Design review of a minibinder against an HPr domain-containing protein

The target was an HPr domain-containing protein from unclassified Candidatus Omnitrophota.

Target sequence, possibly one domain of the protein: MFIKRKIKIKNIQGLHARPASMFVRIANKFESDVTVRKGSDSVNGKSIMGLLVLAANEGSMIEIEVSGPDADRAMNELEYFLMHDPENGEVKG

Starting binder sequence: SRSELEKEIRRVLRRIAREFEAKGESYEELAEFLRELVRLAEPSEREIMSKETDKVLKFVRSQ

This is the structural model for those sequences.
């Protein structure tokens, strides 16, 4: 099963340090392959280094491609994470 | 090459350290996070990330 979606990152921190690590943790729960694209760049969504190098900022349009037996569950969790990050209730620490 | 991969990893890890500093995160919080990144890394990257993490932490501590 192959699913592709375009997602606008709403998290004010984007896919940096901690959000990137959480994305990888979610992706690793699933057997499906995950690819993340930003412009002409693409990285393995299970690669922490790949995501950190990508460094997708807030407001960036990214594409998530998921391929595998659990692709629908994987996409749903990854999309939810990217669109429901707690930046709306963010507490500066 | 291995040398270029090490440079890229070092650059990324130093960027993370600067982000933690800008947010007022402690050295201990940075160290804990970087060690967790090593555990999260692909097997092929883990040894290099561990080595470069140790170097970045020594650099930050010397500041």
């Amino acid at each position: 099963m192959f699913i592709k979606r375009k997602i606008k990152i709403k998290n004010i921190q984007g896919l940096h340090a901690r959000p990137a690590s959480m994305f990888v943790r979610i992706a690793n729960k699933f057997e499906s392959d995950v690819t993340v694209r930003k412009g002409s760049d693409s990285v393995n969504g299970k690669s922490i280094m790949g995501l950190l190098v990508l460094a997708a900022n807030e407001g960036s349009m990214i594409e998530i491609e998921v391929s595998g037996p659990d692709a629908d569950r994987a996409m749903n969790e990854l999309e939810y994470f990217l669109m429901h990050d707690p930046e709306n209730g963010e507490v500066k620490g | 090459s291995r040398s270029e991969l090490e440079k890229e990893i070092r650059r990324v890890l130093r960027r993370i350290a600067r982000e933690f500093e800008a947010k007022g995160e402690s050295y201990e919080e940075l160290a804990e996070f970087l060690r967790e990144l090593v555990r999260l890394a692909e097997p092929s990257e883990r040894e290099i990330m561990s080595k470069e993490t140790d170097k970045v932490l020594k650099f930050v501590r010397s500041q």

All structures were predicted, and every change in binding was a computational model's estimate rather than a measurement.

The first mutant of the binder was E19→D/E42→I/E45→R. E19 had grazed target H16 and A17, loop residue E42 had brushed target N44, K46 and S47, and E45 in helix 3 had rested on target M49. Predicted binding was greatly reduced. The model could not place this binder reliably, so no contacts explained the loss.

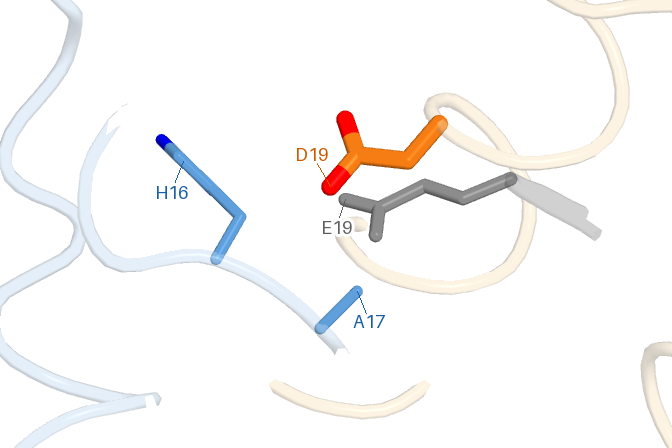
E19→D beside target H16 and A17, with the old side chain gray, the new one orange and target residues blue. The close-ups each come from a single predicted structure, whose polar contacts are dashed; the text follows the consensus of the predictions, so the two can differ.

In I16→K/F20→H/K23→R, all the swaps lay in helix 1, where I16 had contacted target A17 and L52, F20 had leaned on target R18, and K23 had skimmed target Q13. The mutant was far less likely to bind, by the model, and had no dependable docking position. Lysine's charge may have been poorly tolerated at a nonpolar contact, though that swap was not isolated.

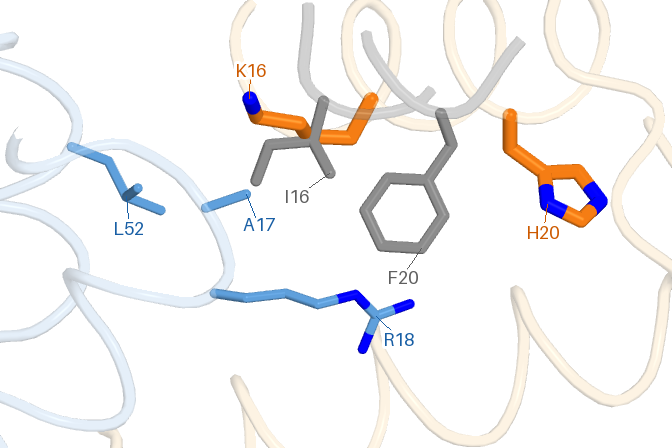
I16→K and F20→H with target A17, R18 and L52.

E8→L/L37→I/E42→F changed a helix 1 contact with target V53, a helix 2 contact with target I48, and the loop glutamate that hardly reached the target. Predicted binding improved, and this became the parent sequence. L8 and I37 kept the same partners, while F42 packed against target N44, K46 and S47. The ring's broad surface plausibly helped, but the gain belonged to the swaps together.

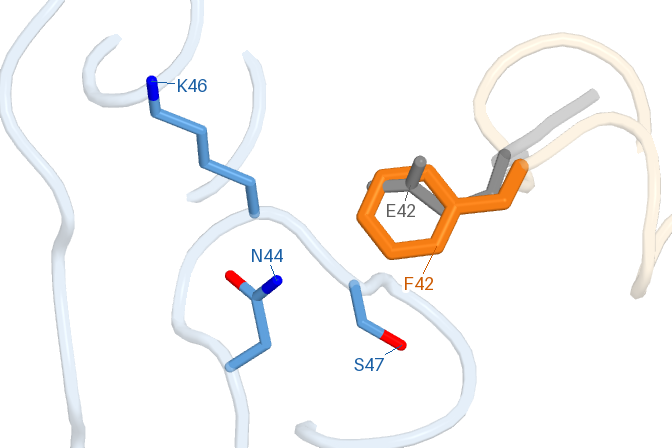
E42→F with target N44, K46 and S47.

Next came L40→F/F42→W/M49→F. L40 in helix 2 had fitted against target S21, V24, R25 and I48, F42 had covered the target's N44, K46 and S47, and binder M49 in helix 3 had met target M49. The combination was predicted to impair binding severely. F49 kept its partner, but F40 retained only target I48, W42 merely grazed target S47, and binder E45 lost a hydrogen bond to that serine. The larger rings probably fitted poorly.

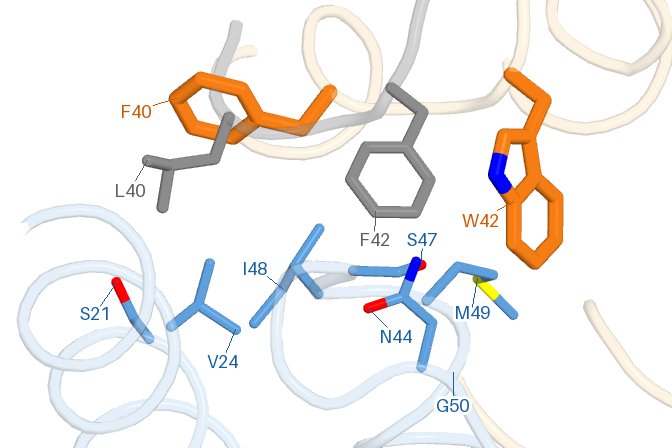
L40→F and F42→W with target S21, V24, N44, S47 and I48.

E36→P/I37→V/A41→R altered helix 2 and the following loop. E36 had formed a salt bridge with target R25, while I37 had pressed on target I48 and A41 had just reached it. This mutant was far inferior by the score. No reliable complex emerged, perhaps because proline both removed the charge pair and strained the helix.

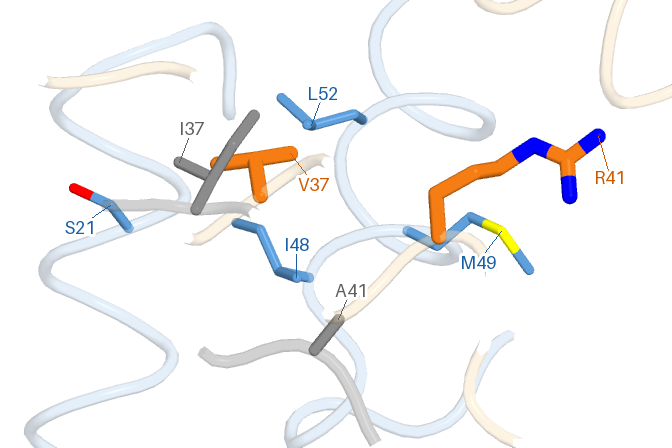
I37→V and A41→R, overlaid on the parent's pose, with target S21, I48, M49 and L52.

With I16→F/K23→H, helix 1 exchanged the isoleucine against target A17 and L52 and a lysine that now paired with target E87. The swaps were expected to hurt. F16 added contacts with target H16 and A55, but H23 only brushed target K92 and G93, and binder E45 lost its bond to target S47. The wider packing apparently did not make up for the lost polar contacts or the added bulk.

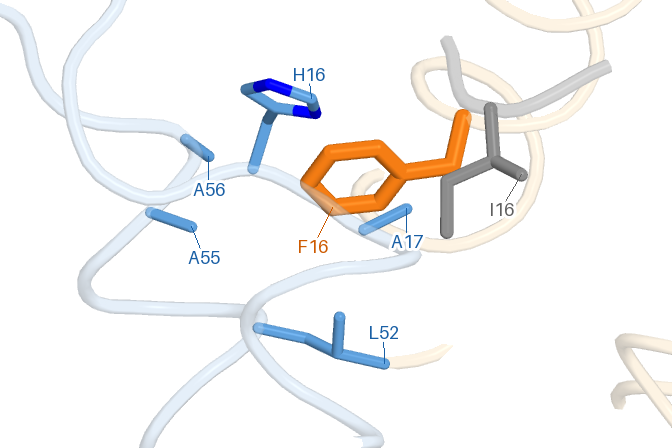
I16→F with target H16, A17, L52, A55 and A56.

L8→E/E36→R restored the original residue against target V53 and reversed the charge that had paired with target R25. Predicted binding fell sharply. E8 still met target V53, but R36 put a positive charge close to target R25. Repulsion in place of a salt bridge was the likeliest cause, though the binder also lost contacts with target N44 and S47.

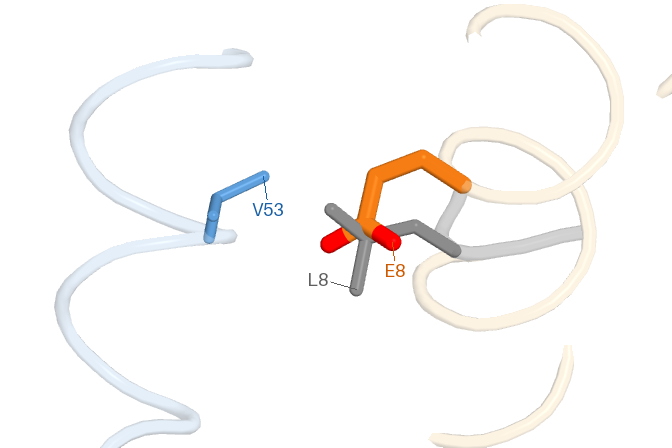
L8→E with target V53.

E25→D/L40→Y shortened the loop residue salt-bridged to target R18 and replaced the leucine among target S21, V24, R25 and I48. By the model, binding became less likely. D25 preserved the bridge, whereas Y40 packed against target R25 alone and hydrogen-bonded to it. That bond seemed a poor exchange for leucine's broader fit.

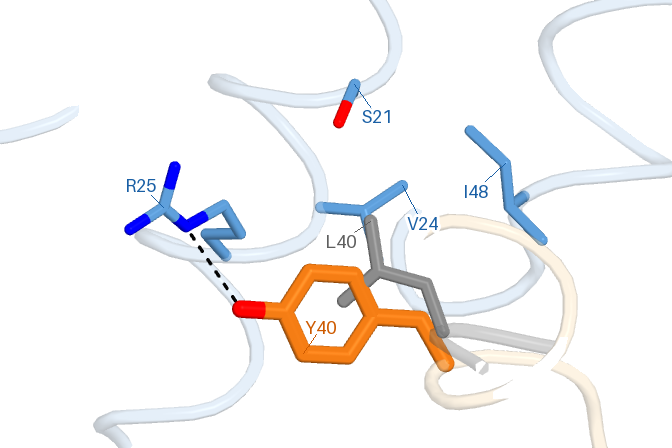
L40→Y with target S21, V24, R25 and I48.

I9→G/R15→Q/I16→G returned to helix 1. I9 had lain against target M49 and I16 against target A17 and L52, while R15 had lightly touched target H16, L52, A55 and A56. Predicted binding was reduced. The binder docked differently, with Q15 hydrogen-bonding to target S21 and contacting target I48, and the glycines touching little. Losing nonpolar side chains and making the helix more flexible may have undermined the original arrangement.

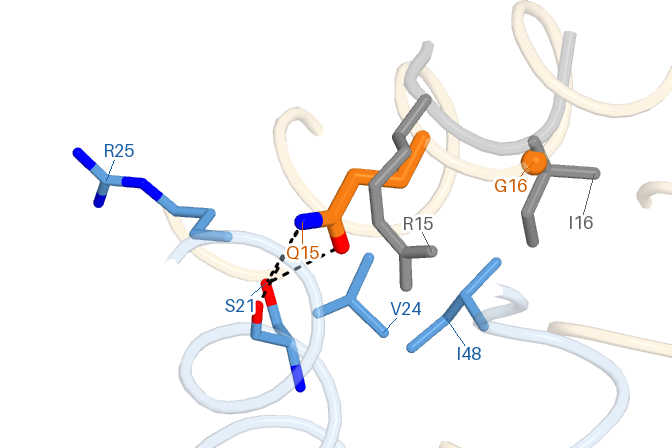
R15→Q and I16→G, with the parent overlaid on the mutant's pose, beside target S21, V24, R25 and I48.

L40→F/F42→Y replaced the leucine facing target S21, V24, R25 and I48 and the ring over target N44, K46 and S47. The pair was expected to hurt badly. F40 no longer packed against target S21 or V24, and Y42 gained a hydrogen bond to target N44 but gave up target K46. Each aromatic tried at binder position 40 had narrowed its contacts, suggesting a shape mismatch, although none was tested alone.

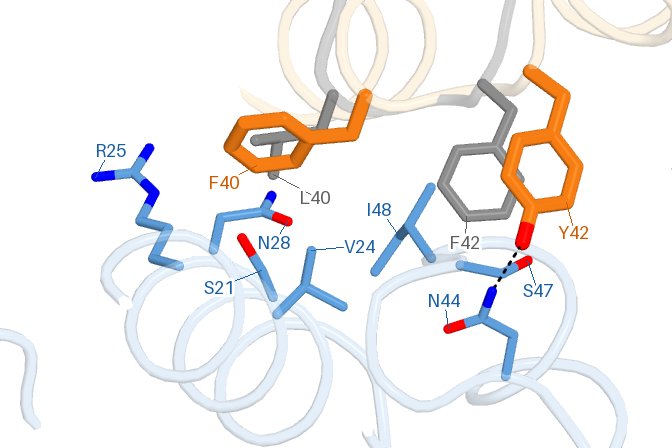
L40→F and F42→Y with target S21, V24, R25, N44, S47 and I48.

In I9→V/E45→M, both outgoing residues had contacted target M49, and E45 had also hydrogen-bonded to target S47. The mutant was predicted to improve binding and became the parent sequence. V9 stayed on target M49, joined by binder V12, while M45 barely reached it and F42 lost target N44. The contacts did not clearly explain the gain. Helix 1 may have settled better, or removing a charge beside a nonpolar surface may have outweighed the lost bond.

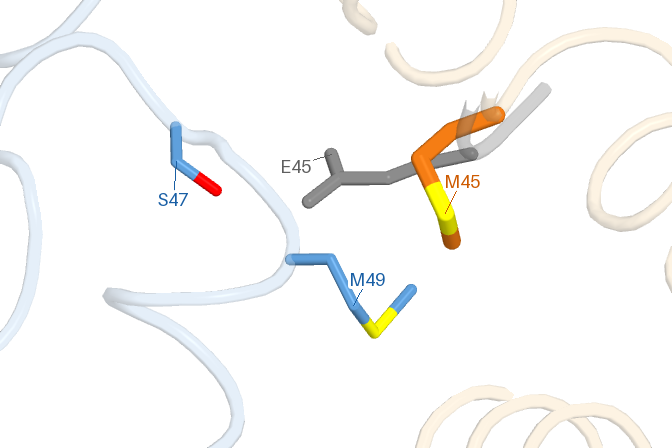
E45→M with target S47 and M49.

F33→D/M49→V removed a helix 2 ring that had spanned target A17, R18 and S21, and shortened the binder methionine facing target M49. Predicted binding was essentially unchanged, and the parent sequence stayed. D33 formed a salt bridge with target R18, V49 kept its partner, and binder I37 and L40 picked up target L52 and V24, respectively. These gains may have offset the missing ring.

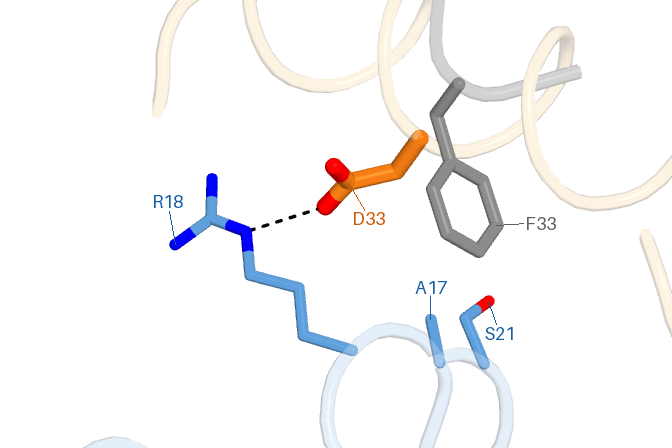
F33→D with target A17, R18 and S21.

F20→W/E25→M changed two partners of target R18, the ring that had leaned on it and the glutamate that had paired with its charge. The result was inferior by the score. W20 only skimmed target A17 and R18, and M25 made no lasting contact. A looser hold on that arginine probably accounted for the decline.

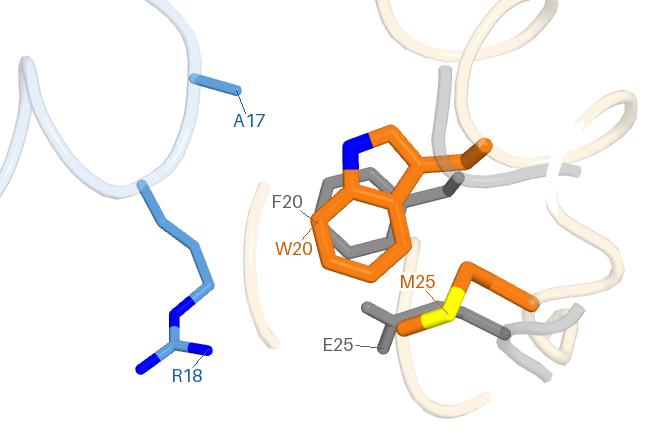
F20→W and E25→M with target A17 and R18.

In S3→R/V12→T/E25→D, the serine had been free of steady target contact, the valine in helix 1 had touched target M49 and L52, and the glutamate had bridged to target R18. Predicted binding stayed about level, and the swaps were not kept. R3 remained unengaged, while T12 and D25 preserved the old contacts. Threonine's branched shape presumably let it stand in for valine.

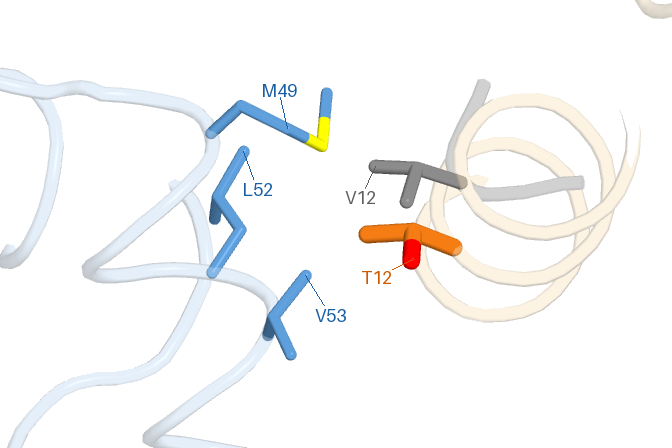
V12→T with target M49, L52 and V53.

R15→F/I16→F put adjacent rings on helix 1, where R15 had hydrogen-bonded to the backbone of target L52 and I16 had sat against target A17 and L52. This was predicted to impair binding. Both rings reached target A56 and F16 also added target H16 and A55, but the backbone bond vanished and binder F33 lost target S21. Again, F16 brought more contacts without a better prediction, possibly because bulk here disturbed the fit elsewhere.

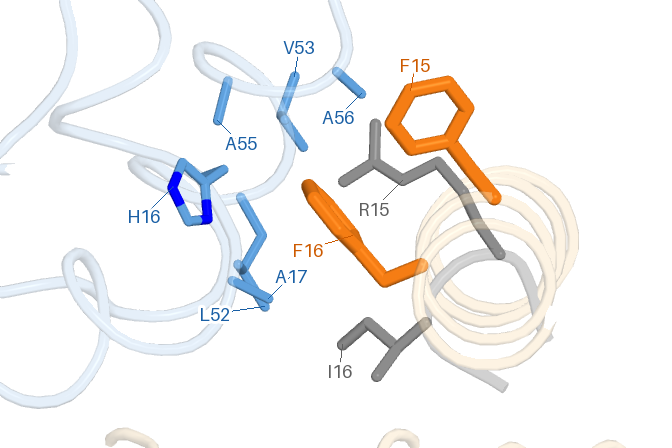
R15→F and I16→F with target H16, A17, L52, V53, A55 and A56.

V12→T/E21→A/E25→D changed the valine on target M49 and L52, a helix 1 glutamate with no steady partner, and the glutamate paired with target R18. The model found binding about equally likely, so the parent sequence remained. T12 kept its contacts and A21 gained none, but this time D25 scarcely reached target R18. That salt bridge therefore seemed dispensable with the binder's F20 and F33 still present.

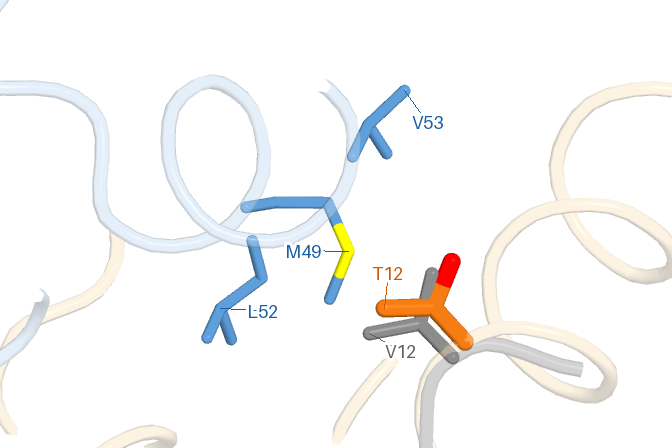
V12→T beside target M49, L52 and V53.

R15→F/I37→F/M49→N involved every helix, replacing the bond to the target L52 backbone and the contacts with target I48 and M49. Predicted binding was greatly reduced, and no trustworthy placement was found. Crowding at binder position 37 or polarity at 49 could have compounded the loss of arginine, but their effects could not be separated.

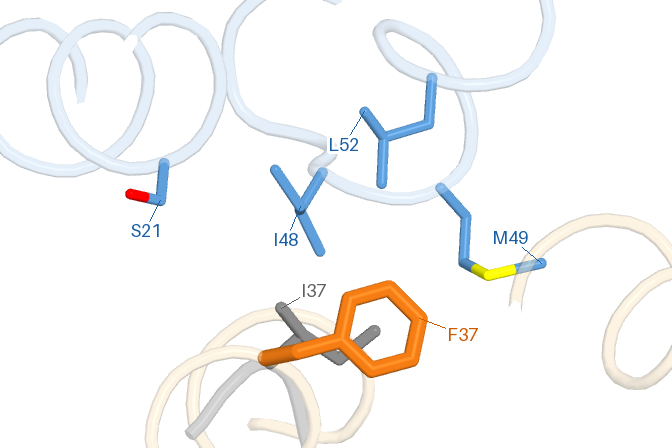
I37→F with target S21, I48, M49 and L52.

L8→A/E29→D trimmed the leucine on target V53 and a helix 2 glutamate at the fringe of target R18. The swaps were expected neither to help nor to hurt appreciably, and were not carried forward. A8 lost its contact, D29 stayed marginal, and binder K23 gained a salt bridge with target E87. Either packing against target V53 mattered little or the bridge compensated.

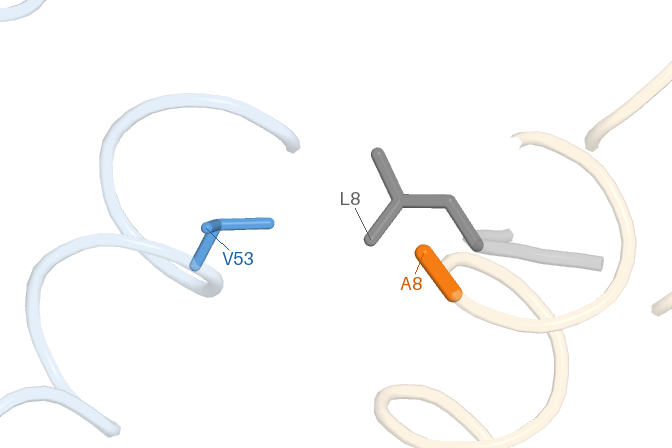
L8→A with target V53.

The best design overall carried E8→L/I9→V/L37→I/E42→F/E45→M. Its predicted binding was far better than the starting binder's, and its interface was modelled with confidence.

Final binder sequence: SRSELEKLVRRVLRRIAREFEAKGESYEELAEFLREIVRLAFPSMREIMSKETDKVLKFVRSQ

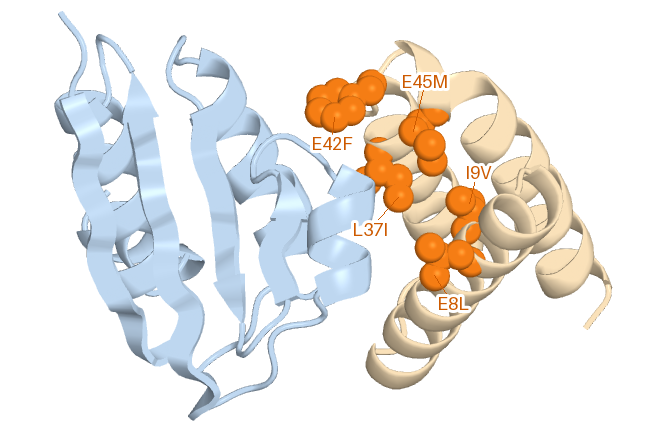
The whole final complex, with the target pale blue, the binder pale orange and side chains that differ from the start as orange spheres.

The predictions favored moderately sized, mostly nonpolar side chains against target A17, I48, M49 and L52, supplied by binder V9, V12, I16, I37 and M49. They also favored leucine at binder position 40 against target S21 and R25, and phenylalanine at 42 over target K46 and S47. Around this packing, the preferred binder offered acidic E36 to target R25, a hydrogen bond from R15 to the target L52 backbone, and F20, E25 and F33 to target R18. Position 45 did not need its hydrogen bond to target S47. In the combinations tried, the binder tolerated alanine at 8, threonine at 12, aspartate at 25 or 33, and valine at 49.

The predictions disfavored binders with aromatics at 15, 16, 37 or 40, larger rings at 20 or 42, lysine at 16, glycines at 9 and 16, or arginine or proline at 36. Since every mutant combined swaps, these preferences remained inferences, but together they pointed to fitted shapes and compatible charges over added bulk.